# Side-chain edits in a minibinder against an AIG2-like protein

An isoleucine flanked by two prolines, in a loop that continues into a pair of acidic residues, marks the binding site on the gamma-glutamylcyclotransferase AIG2-like domain-containing protein of Candidatus Heimdallarchaeota archaeon LC_3. The binder is a helical minibinder of 84 residues.

Target sequence: MNIKSDNILLAVYGTLKYGYYNHTKYLRGVNPVFEGYINIKGVLITNGSYPLLIGSKNYSNIYIEVYSLSQNLIYELDALEAPYNLHRESVEISELKKSVDIYLGPIMPIPEDFILVKNGNWQSTKPFREIR

Starting binder: MSERARERERIEREMEELADRAEIVRYRLEGNAQRRRLIKELYGMGDLTREQFEAQLAGVPRRRRRLREELRRVKARYAELARR

All structures here are computer models, and every effect on binding is a prediction drawn from them. Each design edits the incumbent, the best binder so far, which is initially the starting sequence.

## 1. E23R, R35H and G46W

This design is predicted to bind worse than the incumbent. In the binder's first helix, R35 packs against that isoleucine, target I110, and hydrogen bonds to the backbone of I110 and P111. The shorter histidine shifts to target E112, D113 and F114, bonding to the F114 backbone. R23 loses the glutamate's contact with target P127, while W46 in the binder's loop keeps the backbone bond to target K57. Binder R28 also loses its salt bridge to target D113, which may contribute.

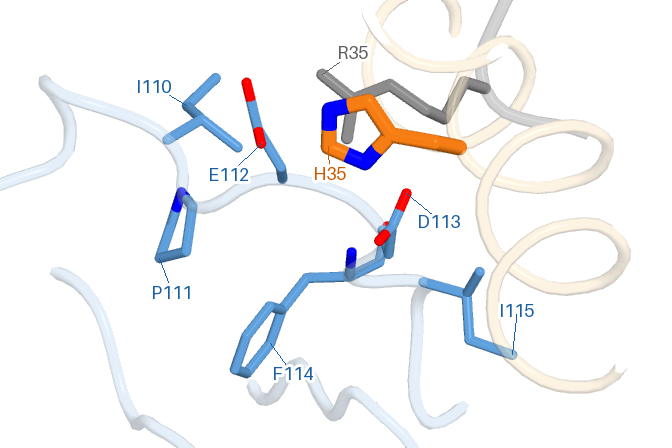
R35H beside target I110 to I115, with the old side chain gray, the new one orange and target residues blue. Here and below, any dashes link polar atoms that lie close in one sampled model; the text counts only contacts that most of the models share.

## 2. E23R, R28Q and R35W

Predicted affinity decreases sharply, and the binder has no reliable placement. Neutral glutamine cannot reproduce R28's salt bridge to target D113. Tryptophan replaces the flexible R35 with a rigid ring system that may fit poorly beside target I110, although the individual effects cannot be separated.

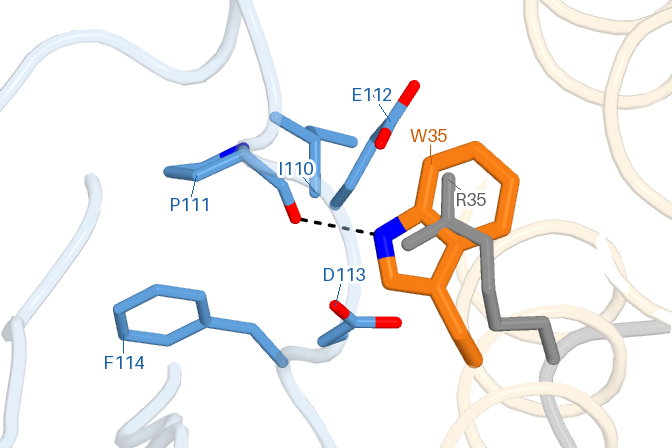
R35W with target I110, P111, E112, D113 and F114.

## 3. R35F, D47I and R63N

These edits are predicted to weaken binding greatly. No dependable complex emerges, but each removes polar chemistry the incumbent uses. Phenylalanine cannot donate R35's hydrogen bonds, and isoleucine cannot accept those that loop residue D47 forms with target S56 and the K57 backbone. In the second helix, asparagine lacks the charge that pairs R63 with target E112 and D113.

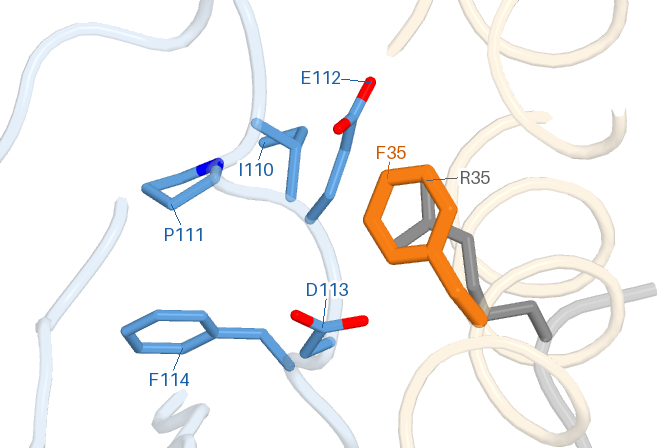
R35F alongside target residues I110 to F114.

## 4. Q34S, D47S and R63Q

The design is predicted to bind far worse, and its position on the target is uncertain. Binder Q34 has no persistent contact to lose, so the other edits are likelier causes. Serine may be too short to replace D47 at target S56 and K57, and glutamine gives up R63's salt bridges.

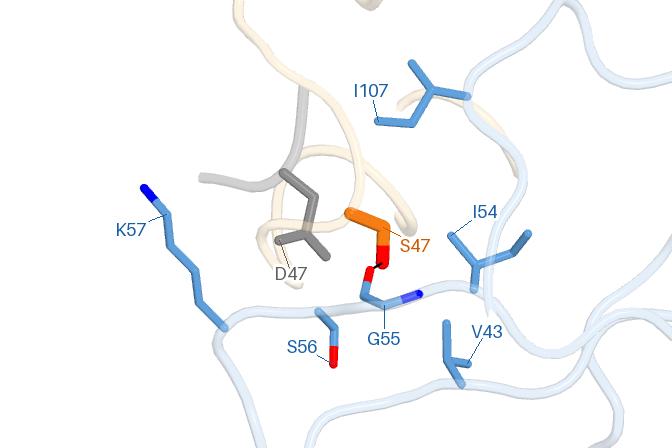
D47S near target G55, S56, K57 and I107.

## 5. Y27R, L38M and D47E

A large decrease in predicted affinity follows, with no settled binding mode. In the incumbent's first helix, Y27 lies against target N47, G48, I115, T125 and F128, and L38 touches target I110. Arginine trades the broad aromatic face for a charged chain, methionine is a mild substitution, and glutamate keeps D47's charge but may overreach its hydrogen-bond partners.

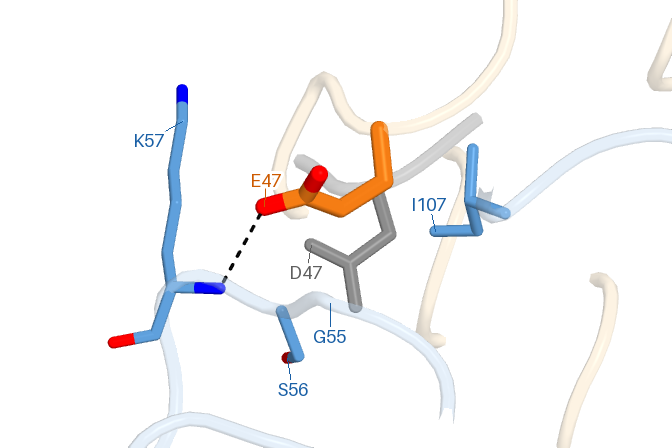
D47E with target G55, S56, K57 and I107.

## 6. D20N, E23P and L38K

Binding is predicted to weaken substantially, and the model cannot place the binder with confidence. Binder D20 has no stable target partner. Proline in place of E23, which rests on target P127, may distort the first helix, while K38 would bring a charge to the hydrophobic target I110.

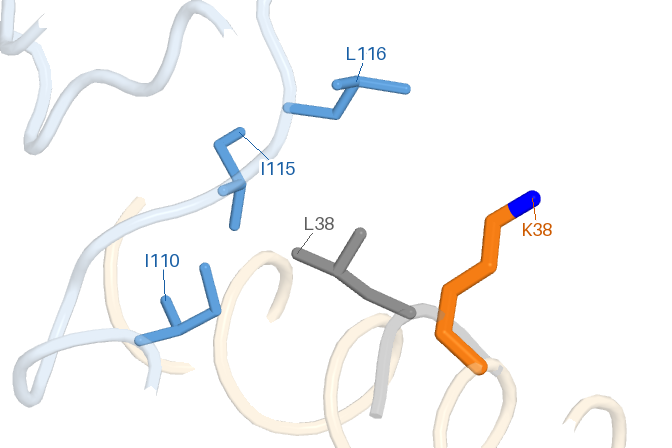
L38K, overlaid on the earlier design's pose, near target I110, I115 and L116.

## 7. A19E, R35F and Q52K

This combination is predicted to bind much worse and yields no trustworthy complex. Binder A19 makes no lasting contact, and Q52 in the second helix packs against target P109. Phenylalanine again removes R35's backbone bonds, but the charges added at 19 and 52 could also be responsible.

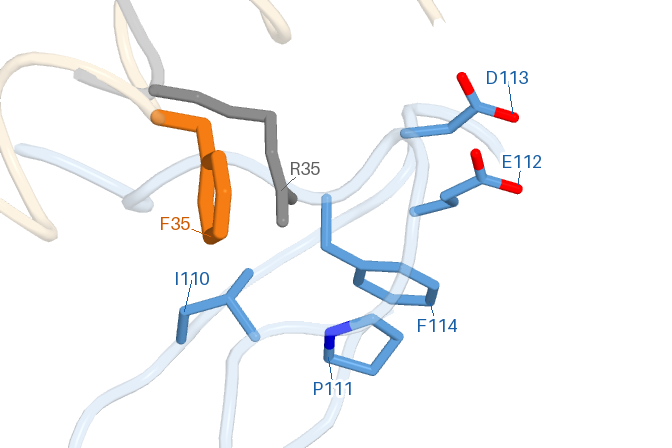
R35F, superimposed on the earlier design's pose, with target I110 to F114.

## 8. R35E, L48M and R63S

Predicted affinity decreases steeply, leaving the binder's placement unresolved. Both arginines sit near the acidic target pair E112 and D113, so reversing one charge and removing the other plausibly turns attraction into repulsion. Methionine conserves the hydrophobic character of loop residue L48, which touches target P109.

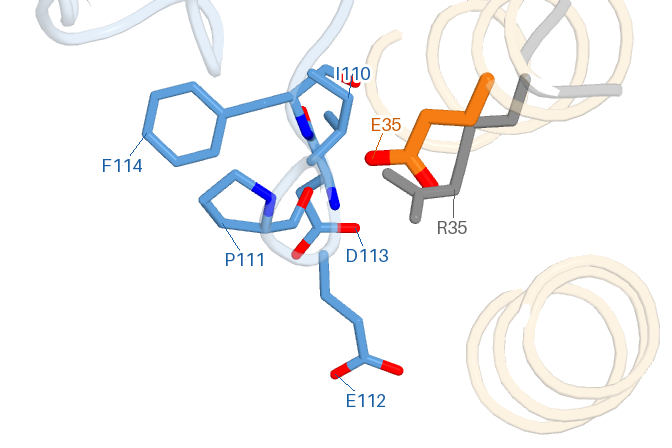
R35E, set onto the earlier design's pose, beside target I110 to F114.

## 9. Y27W, L38S and D47N

The edits are predicted to weaken binding. W27 lies against target T125, K126 and P127, giving up the tyrosine's contacts with target N47 and G48. S38 leaves target I110 for I115 and L116 and bonds to the L116 backbone. Binder N47 keeps the bond to target S56 but exchanges the K57 backbone for that of G55. Binder R37 also approaches target K118, so like-charge repulsion may add to the cost of the lost packing.

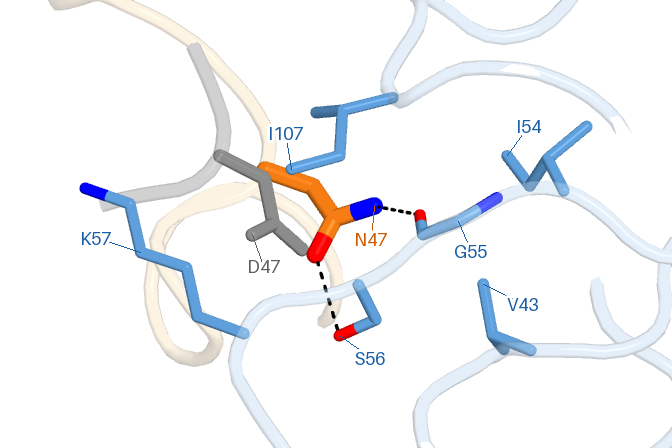
D47N among target I54, G55, S56, K57 and I107.

## 10. L38F, Q56N and R66E

This design is predicted to bind better and becomes the incumbent, carrying all three edits forward. Where leucine touches only target I110, F38 packs against target I45, F114, I115 and L116. Covering this hydrophobic patch is the likeliest source of the gain, because the second-helix edits look costly. N56 only grazes target M108 and I110, losing the glutamine's packing on P109 and bond to the I110 backbone. E66 replaces a salt bridge to target E112 with a like-charge approach.

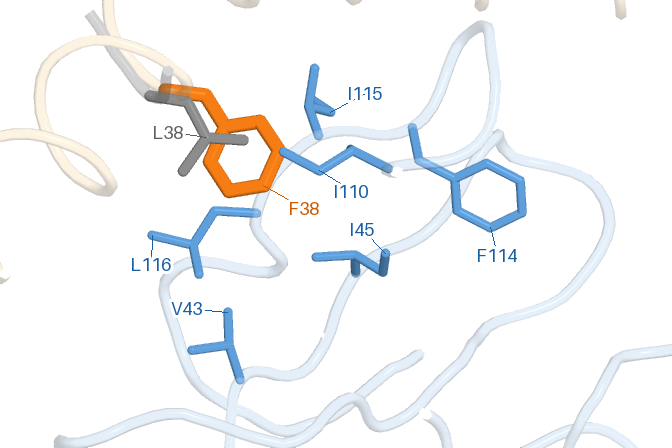
L38F with target I45, I110, F114, I115 and L116.

## 11. R28Q, R35K and N56K

Against the new incumbent, predicted affinity decreases greatly, and no reliable pose is found. In the incumbent, R28 packs against target N47 and D113 and bonds to S49 and the N47 backbone, while R35 bonds to the backbone of target P111 and F114. Neither glutamine nor lysine offers arginine's broad set of hydrogen-bond donors, which may explain the loss. K56 adds a charge near the nonpolar target M108 and I110.

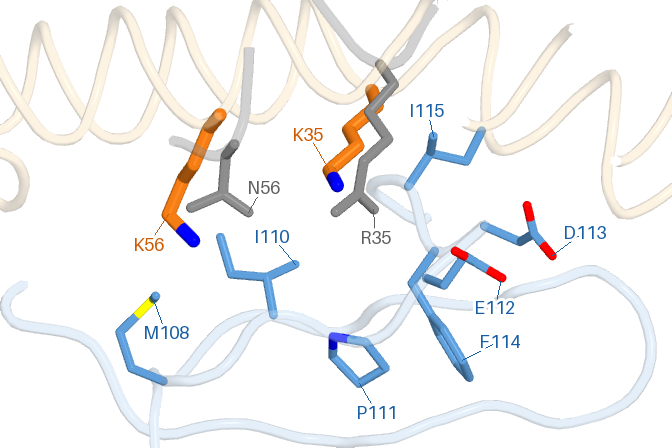
R35K and N56K, overlaid on the earlier design's pose, along target M108 and I110 to I115.

## 12. E23D, R26K and R63N

The design is predicted to bind far worse. D23 still touches target P127, and position 26 remains without a regular partner. N63 packs against target E112 and hydrogen bonds to D113, but the salt bridges to both disappear, suggesting that a neutral polar group is a poor substitute. Binder F38 also loses target I115, and R35 its bond to the target F114 backbone.

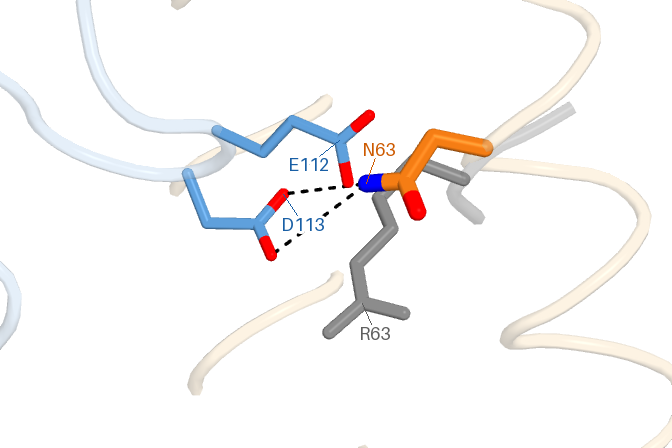
R63N facing target E112 and D113.

## 13. R35M, L48Q and N56V

Predicted affinity increases, and this design takes over as incumbent with all three edits. M35 exchanges the arginine's backbone bonds for packing against target D113 and I115. Q48 makes the opposite trade, replacing leucine's contacts with target M108 and I110 by a hydrogen bond to the M108 backbone. V56 has no sustained contact, and binder Y27 gains target T46. A flexible nonpolar chain may suit the space beside I115, though no edit can be credited alone.

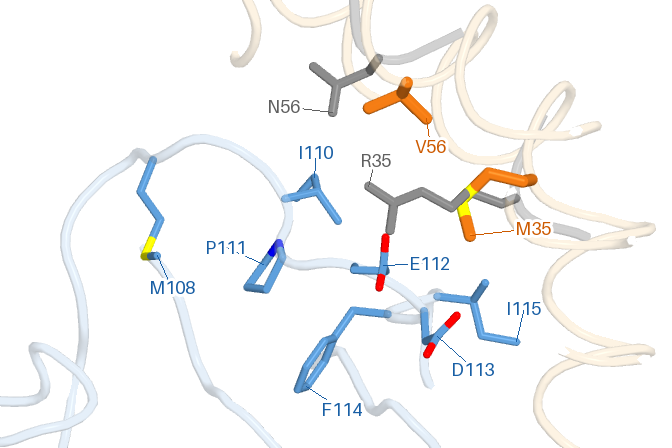
R35M and N56V with target M108 and I110 to I115.

## 14. D20E, M35W and A55Q

These edits are predicted to weaken binding markedly. W35 only brushes target F114 and loses methionine's packing on D113 and I115. E20 reaches target P127, while Q55, like the alanine it replaces, finds no steady partner. Binder Y27 loses target T46, R28 its salt bridge to target D113, and F38 its contact with target I110, consistent with a bulky ring disturbing its neighbours.

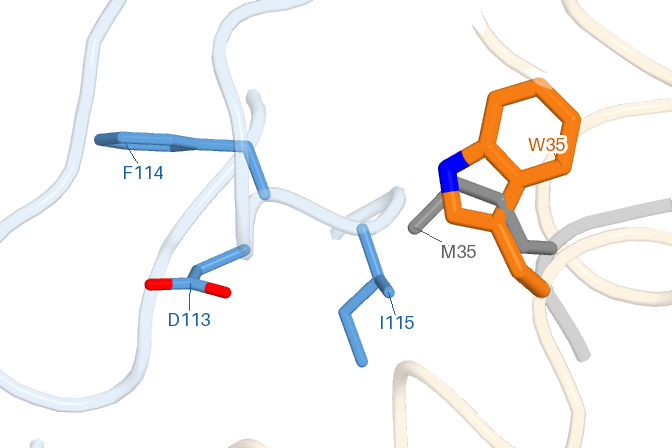
M35W next to target D113, F114 and I115.

## 15. Y27L, Q52E and L67I

The design is predicted to bind much worse, with no convincing placement. Leucine lacks the flat ring that Y27 lays against target T46, N47 and G48. E52 puts a charge where glutamine packs on target P109, and L67 in the second helix has only marginal contact with target D113. The missing ring is a plausible but untested cause.

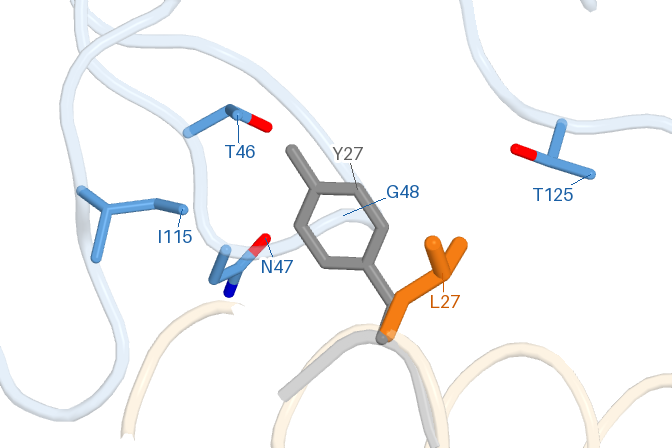
Y27L, superimposed on the earlier design's pose, near target T46, N47, G48, I115 and T125.

## 16. E16D, D20Q and R63M

Predicted affinity decreases strongly, and the complex is again poorly defined. Binder E16 and D20 have no consistent target contacts, which points toward R63M. Methionine retains a long chain but cannot form salt bridges with target E112 and D113.

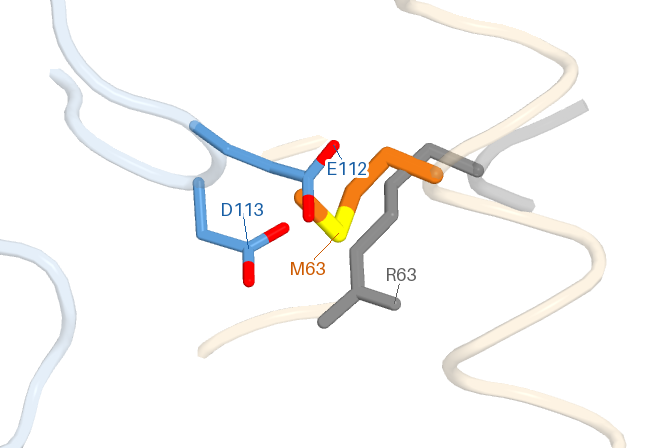
R63M, set onto the earlier design's pose, opposite target E112 and D113.

## What the target favors

Design 13 is the best overall. It differs from the start by R35M, L38F, L48Q, Q56V and R66E, has a confidently modelled interface, and is predicted to bind far better than the starting binder.

Final binder: MSERARERERIEREMEELADRAEIVRYRLEGNAQMRRFIKELYGMGDQTREQFEAVLAGVPRRRRELREELRRVKARYAELARR

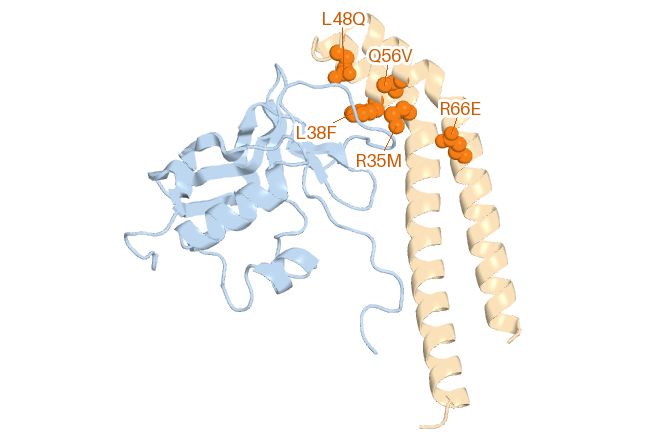
The final complex, with the target pale blue, the binder pale orange and side chains that differ from the start as orange spheres.

Because the edits come in groups, each positional preference is an inference. The predictions favor a hydrophobic centre, with phenylalanine at binder position 38 against target I45, I110, I115 and L116, supported by L42 on I110 and the flexible M35 on I115. Beside it, they favor tyrosine at 27 against target T46, N47 and G48.

Around this centre, the predictions favor arginine at binder position 63 for target E112 and D113, and at 28 for target N47, S49 and D113. Not every charge pair appears essential: E66 is tolerated near target E112, which binder R62 also engages in the final model. In the binder's loop, the favored groups are hydrogen-bonding ones, namely the G46 backbone and D47 for target S56 and K57, and Q48 for the target M108 backbone. Binder Q52 packs on target P109.

The changes to avoid are those found only in designs predicted to bind worse: aromatic rings, glutamate or lysine at 35, serine or lysine at 38, and any tested replacement of Y27, R28, D47 or R63.